Biochemist: Which surface does this 78-residue minibinder cover on N-acetylhexosamine 1-kinase from a Clostridiales bacterium?

Target: MFDNQTNLGICVLDLDTVMPGLSLYDFGDAIRSGAVTAPEDEKDLSKVKLDIELYSEYTQGYLSTAGKSLTETEAQYMPFSAKLMTFECGMRFMTDFLDGDVYFHTDYPEHNLVRCRSQFALVKDIEKKMEQMQEITDKYYRRAIR

Starting binder: ERSRDRVYRELMREVQKKMRRNGKGMSPETMRILRRFLRRLVKVLDDNDGVDDEELIEFLIDHLVDVFYQIFMFMDRR

A model of the two together, with the target as the first chain:
């Protein structure tokens, strides 16, 4: 899943190939990149939070168009998809750090490791807010399938 | 020499322990996928001198097991 690797290269973690819900991957990545309170390379991890209001707005928009296409189980796993894509992104940063910063642009030697720590901090906050996220998701899913 | 095998066995043991604590079995196919994934992870960590941040590695290992378990639960319930 790294863009700088050829089709013959090794993708360190192919989590999206073992979870074939492509629409959930797009949602989860949108939450990871768009519903967060701090930059992707934030060093002060206490500032890295899931933005629950942005989660609500993204979820409402997504389910208003895709909700009838999702099974109840797929909708139930939408908050998990955010955790999954955030965790995977963090691992991709760690992998690039280990490979010598060949895929992501970096401004200093441990920049990719800083990004990894920030993504994992976001994972922790998603875990804290999982019940809230689930309630929001369930609400908009029920509306969408009415 | 055997450090890669030791790390792999330790990770696999932790995954199996977490699966048993959740009261869920794992199919042979699921176990095969997990084994292949963990071998790739261990190889990357071993080949690149590793990350000198034990807290970060511990977080990775702890969450990898949970994430993989949740993916398998989703696939079984689809």
């Amino acid at each position: 899943m790294f863009d700088n690797q050829t089709n013959l290269g090794i993708c360190v973690l192919d989590l999206d190939t073992v979870m074939p819900g492509l629409s959930l991957y797009d949602f989860g990545d949108a939450i990871r990149s768009g519903a967060v309170t701090a930059p992707e390379d934030e060093k002060d991890l206490s500032k890295v939070k899931l933005d629950i209001e942005l989660y609500s707005e993204y979820t409402q928009g997504y389910l208003s168009t895709a909700g009838k296409s999702l099974t109840e189980t797929e909708a139930q796993y939408m908050p998990f998809s955010a955790k999954l894509m955030t965790f995977e992104c963090g691992m991709r940063f760690m992998t690039d750090f280990l490979d010598g910063d060949v895929y992501f642009h970096t401004d200093y030697p441990e920049h990719n490791l800083v990004r990894c720590r920030s993504q994992f901090a976001l994972v922790k906050d998603i875990e804290k807010k999982m019940e809230q996220m689930q309630e929001i998701t369930d609400k908009y899913y029920r509306r969408a399938i009415r | 020499e055997r450090s890669r095998d030791r790390v792999y066995r330790e990770l696999m043991r932790e995954v199996q322990k977490k699966m048993r604590r959740n009261g869920k079995g794992m199919s042979p196919e699921t176990m095969r996928i997990l084994r292949r994934f963990l071998r790739r992870l261990v190889k990357v960590l071993d080949d690149n001198d590793g990350v000198d941040d034990e807290e970060l590695i511990e977080f990775l290992i702890d969450h990898l097991v949970d994430v993989f378990y949740q993916i398998f639960m989703f696939m079984d319930r689809r």

Structural biologist: A mostly helical, hydrophobic face. Binder helix 3 lies across target F80, F87, M91, M94 and F120, with charged residues nearby, while binder helix 2 reaches target L98. All structures and binding effects here are computed from models rather than measured. Each variant builds on the parent, the best design so far, and replaces it only if predicted binding improves.

Biochemist: Binder L60 rests against target F87, M91, M94 and F120, while binder H63 touches target F87 and hydrogen-bonds to E127. Does L60I/H63R make this a weaker binder?

Structural biologist: No, a stronger one is predicted, and it becomes the parent. I60 keeps target M91 and F120. R63 still leans on target F87 and forms a salt bridge with E127. That charge pairing plausibly helps, though the two substitutions arrive together.

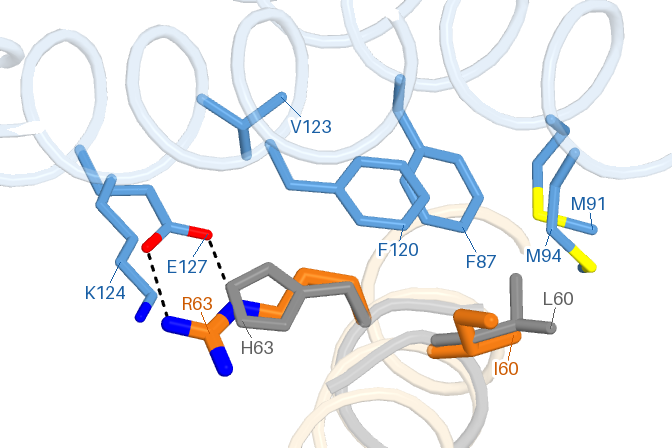
L60I/H63R, with old side chains gray, new ones orange, and target residues including F87, M91, F120 and E127 blue. In every panel, a dashed line is a polar contact in that particular model; the text goes by what most predictions agree on, which may be fewer bonds.

Biochemist: Binder V51, in a loop, touches target L98, and binder I60 meets target M91 and F120. How does V51N/I60L look for binding?

Structural biologist: Unremarkable, with predicted binding about unchanged. N51 has no lasting partner, and L60 meets target F87, M94 and F120. The binder shifts, and its D53 loses a salt bridge to target R117. Either isomer seems acceptable at position 60, which suggests that R63 drives the earlier gain.

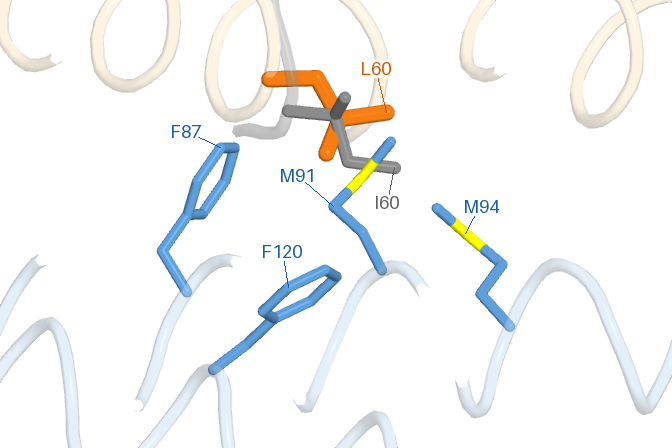
I60L beside target F87, M91, M94 and F120.

Biochemist: Is V51N/L56Y an upgrade? Besides the valine on target L98, it replaces a helix 3 leucine lying against target F120.

Structural biologist: No, a predicted downgrade. Y56 retains target F120, but the binder shifts, N51 is unengaged and the bridge to target R117 opens. Those changes also accompany the harmless V51N/I60L, so tyrosine's bulk is the likelier problem.

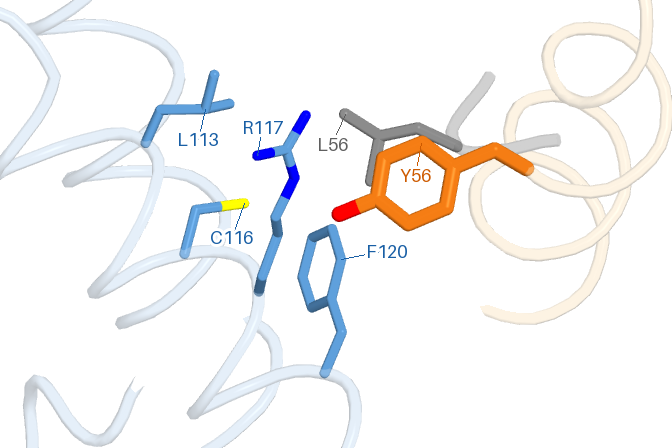
L56Y near target L113, C116, R117 and F120.

Biochemist: Binder V44, on helix 2, contacts target L98, and binder L64 contacts target F87. In what direction, if any, would V44I/L64M move binding?

Structural biologist: No real direction; modelled binding stays put. I44 only grazes target V12 and M91, and M64 brushes target V12 and F87. Binder V51 picks up target F97, perhaps offsetting the lighter packing.

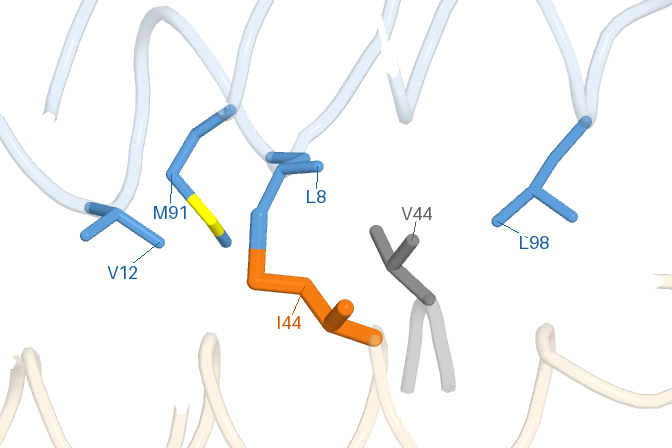
V44I with target L8, V12, M91 and L98.

Biochemist: Binder I60 sits against target M91 and F120, and binder R77 hydrogen-bonds to target Q76. Would I60W/R77Y tighten or loosen the grip?

Structural biologist: Loosen it greatly, by prediction. No reliable bound arrangement emerges, so the new contacts are unknown. Tryptophan may be too large for a site that accepts leucine and isoleucine, but R77Y could contribute.

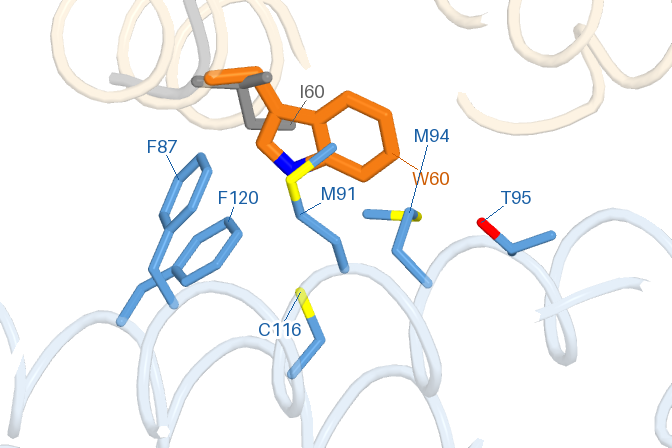
I60W among target F87, M91, M94 and F120.

Biochemist: Binder L41, on helix 2, just reaches target V12 and M91, while binder I71 nestles against target V18, M19 and F80. Is the L41M/I71V variant worse at binding than the parent?

Structural biologist: No, it is computed to be roughly equivalent. M41 settles onto target M91, and V71 contacts target F80 and L84. Both remain hydrophobic, so gains and losses in packing may balance.

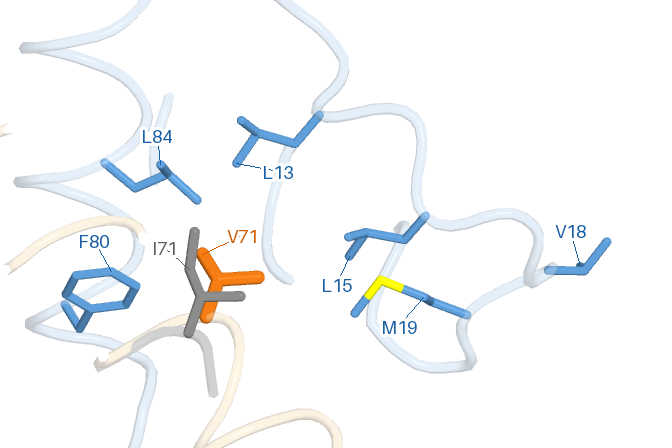
I71V near target V18, M19, F80 and L84.

Biochemist: Binder V67 lies on target F87, midway along helix 3. Does V67I weaken binding?

Structural biologist: No, predicted binding is essentially unchanged. I67 keeps target F87 and adds F80. There appears to be room for another methyl group, but little reward for it.

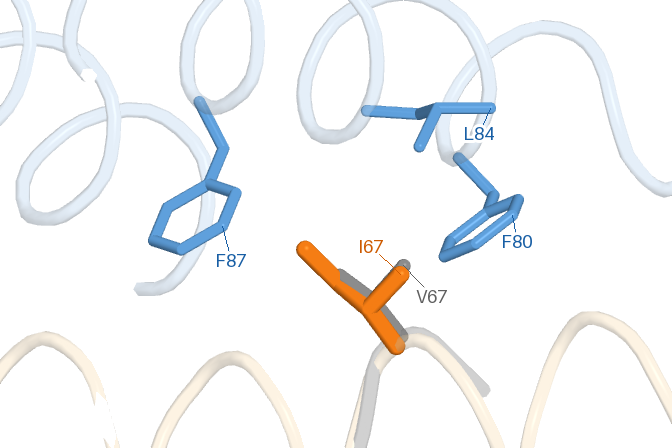
V67I beside target F80, L84 and F87.

Biochemist: How does L56R look, given that the leucine rests on target F120?

Structural biologist: Poor; modelled binding deteriorates. R56 puts a positive charge close to target R117, which loses its bridge to binder D53. Binder V67 and M75 also come away from target F87 and M19, respectively. Repulsion and lost hydrophobic packing are the likely costs.

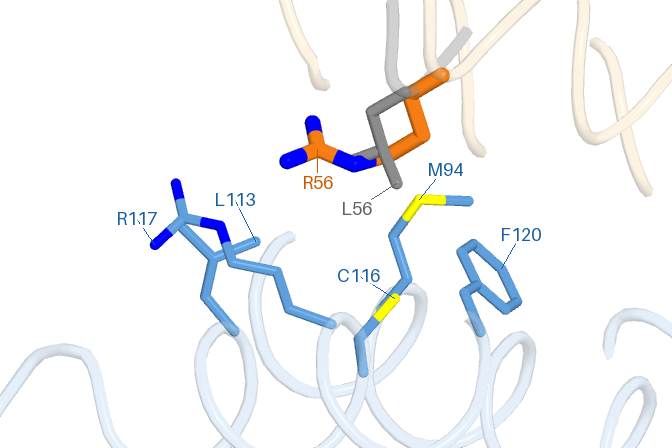
L56R with target M94, L113, R117 and F120.

Biochemist: Binder D53 and D66 form salt bridges with target R117 and K83, respectively. Is D53S/D66N an upgrade?

Structural biologist: No, more of a sidegrade in the predictions. The binder shifts, S53 finds no stable partner, and N66 hydrogen-bonds to target K83. Neither bridge seems essential, possibly because pairing these charges scarcely repays removing their surrounding water.

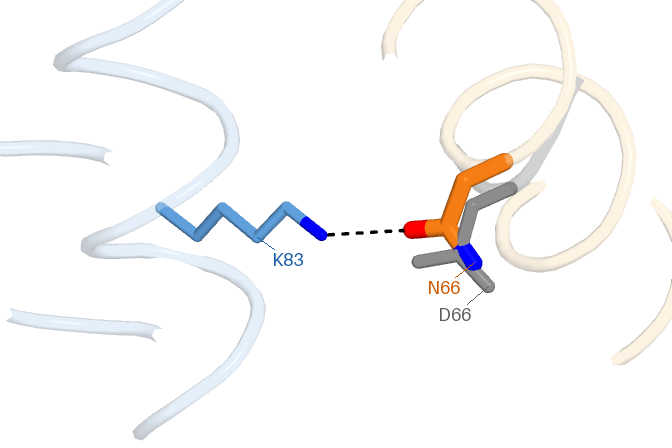
D66N and target K83.

Biochemist: Binder I33 skims target V18, and binder Q70 lies against target F80. Which way, if any, would I33L/Q70F move binding?

Structural biologist: Downward, by prediction. F70 reaches target M19, L22, Y77, F80 and L84, but L33 makes no lasting contact and the binder shifts. Binder I71 loses target F80, and binder R77 loses its hydrogen bond to target Q76. The ring may win its contacts by displacing its neighbours, although I33L cannot be excluded.

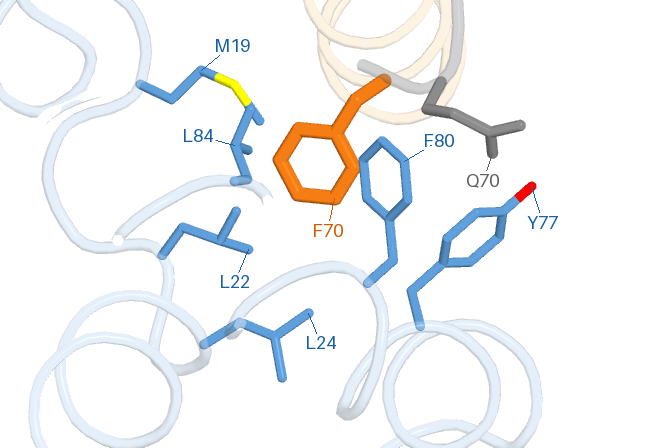
Q70F among target M19, L22, Y77, F80 and L84.

Biochemist: On binder helix 2, E29 has no regular target partner, and L41 only brushes target V12 and M91. Would E29R/L41R tighten or loosen the grip?

Structural biologist: Tighten it considerably, in the model, and this becomes the parent. R41 lies against target M91 and forms salt bridges with D14 and E88. Binder K43 also pairs with target D99, and binder V44 gains target M91 and M94. Arginine's long stem and charged tip seem well suited to a hydrophobic spot flanked by acids. R29 remains unengaged, so R41 is the likelier contributor, though no variant separates them.

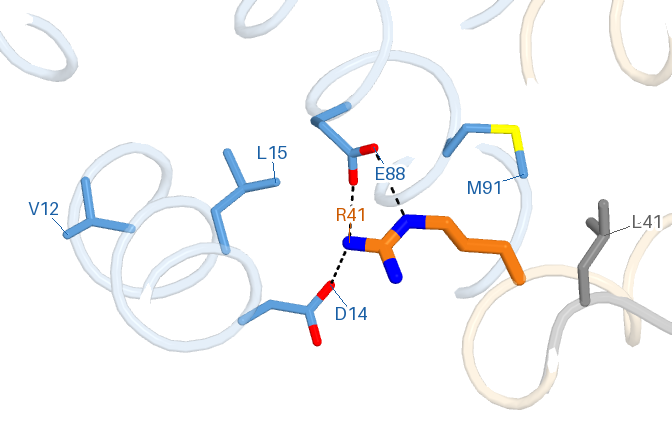
L41R with target V12, D14, E88 and M91.

Biochemist: Binder F59 contacts target F87, F120, V123 and K124, and binder L64 also touches F87. Is the F59M/L64Y variant worse at binding than the parent?

Structural biologist: Yes, it is predicted to be far worse. M59 loses target F87, while Y64 contacts F87 and M91. Binder R41 comes off target M91, and binder R78 loses a hydrogen bond to the backbone of target P20. Removing one ring may cost packing, and adding the other may crowd R41.

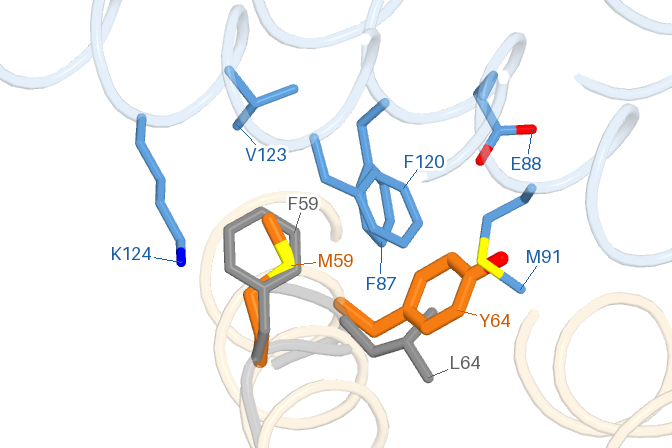
F59M/L64Y near target F87, E88, M91, F120 and V123.

Biochemist: Near the end of helix 3, binder F74 fits against target M19, T73, E74 and Y77. Does F74D make this a weaker binder?

Structural biologist: Yes, much weaker by prediction. D74 merely grazes target Y77, and binder R78 again loses target P20. New contacts elsewhere, including a bridge from binder R36 to target D14, do not compensate. A short, charged side chain probably cannot replace the ring's packing, especially near the acidic target E74.

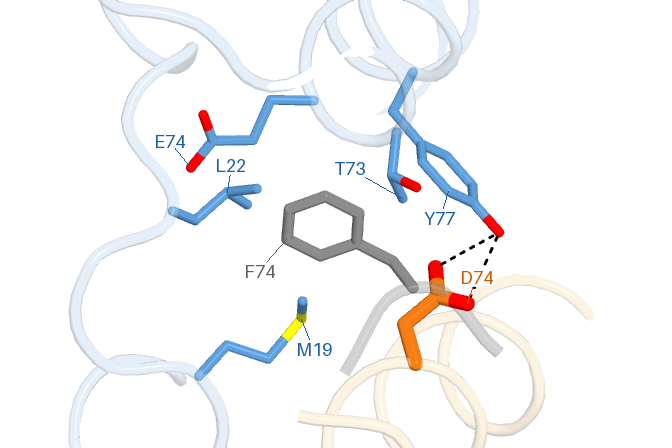
F74D beside target M19, L22, T73, E74 and Y77.

Biochemist: Binder V44 now contacts target M91, M94 and L98, while binder R77 lightly touches target T73, Q76 and Y77. How does V44I/R77K look?

Structural biologist: Poor; computed binding declines. I44 keeps only target M91, and K77 stays as loosely engaged as the arginine. Binder I71 loses target M19, and binder R78 loses target P20. V44I is tolerated alongside L64M in an earlier parent, so either this parent fits valine more closely or R77K carries a cost.

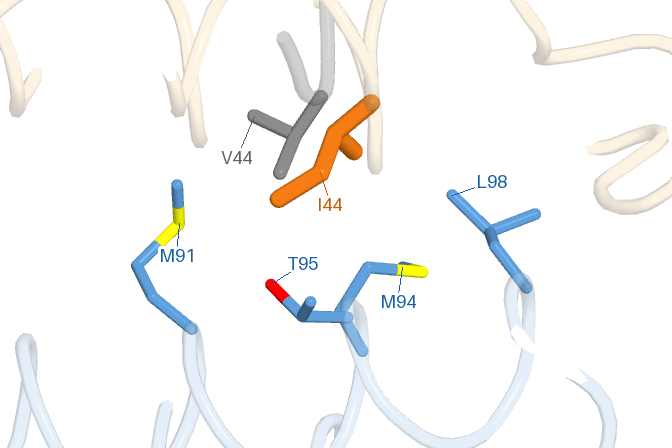
V44I with target M91, M94, T95 and L98.

Biochemist: Is D66K an upgrade? The aspartate forms a salt bridge with target K83.

Structural biologist: Yes, a predicted upgrade, and it becomes the parent. K66 has no persistent target contact, but binder Q70 now hydrogen-bonds to target K83, and binder V51 gains target F97. These indirect changes may help. Still, removing the acid in D53S/D66N brings no gain, and the contacts do not fully explain lysine's advantage.

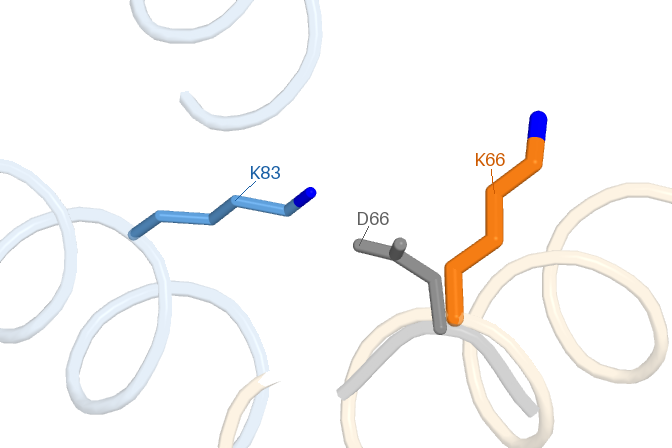
D66K and target K83.

Biochemist: Binder R40 forms a salt bridge with target D14 and hydrogen-bonds to T17, while binder I71 contacts target V18, M19 and F80. In what direction would R40A/I71T move binding?

Structural biologist: Downward in the model, so the parent stays. A40 loses both polar links, T71 loses target V18, and binder F74 comes off target M19. The missing charge pair, a polar threonine in a hydrophobic patch, or both could be responsible.

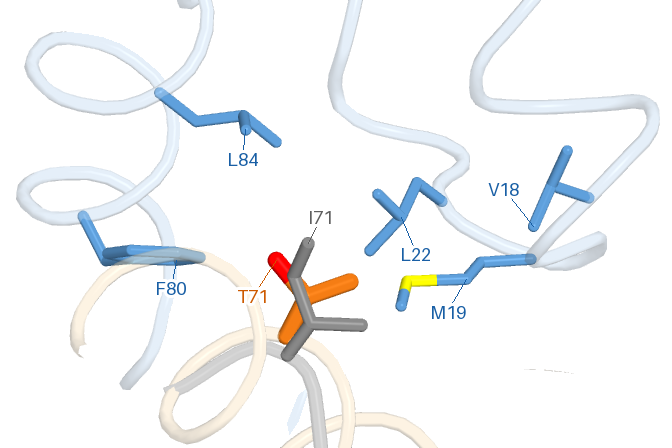
I71T near target V18, M19, L22, F80 and L84.

Biochemist: Which design is best overall?

Structural biologist: The one carrying E29R/L41R/L60I/H63R/D66K, predicted to bind far better than the start.

Its sequence: ERSRDRVYRELMREVQKKMRRNGKGMSPRTMRILRRFLRRRVKVLDDNDGVDDEELIEFIIDRLVKVFYQIFMFMDRR

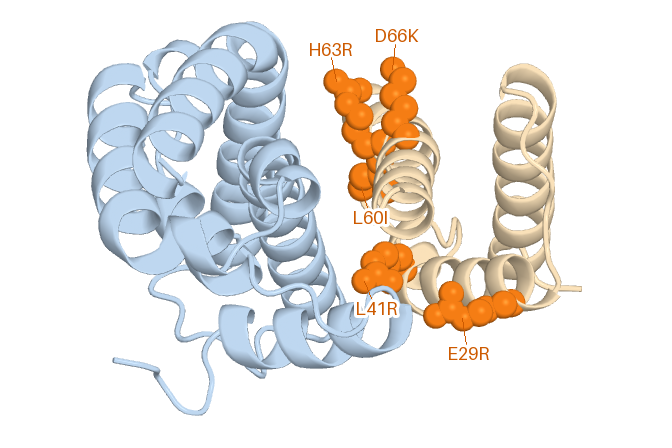
The final complex, with the target pale blue, the binder pale orange, and side chains that differ from the start as orange spheres.

Biochemist: What does this target want from a binder?

Structural biologist: The predictions favor a closely fitted hydrophobic strip. Binder V44, L56, I60, L64 and V67 supply aliphatic side chains to the surface around target F87, M91, M94 and F120, with binder F59 adding a ring. Further along, they favor phenylalanine at binder position 74, against target M19 and Y77, and isoleucine or valine at 71.

Around that strip, they favor arginines facing acids: binder R40 and R41 at target D14, R41 also at target E88, and binder R63 at target E127. Salt bridges are not all equally useful, since lysine is preferred to the bridging aspartate at binder position 66.

They disfavor arginine at binder position 56 and aspartate at 74. With less certainty, because the substitutions come in pairs, they also disfavor replacing binder F59 or R40, putting threonine at 71, and adding aromatic rings at 56, 60, 64 or 70.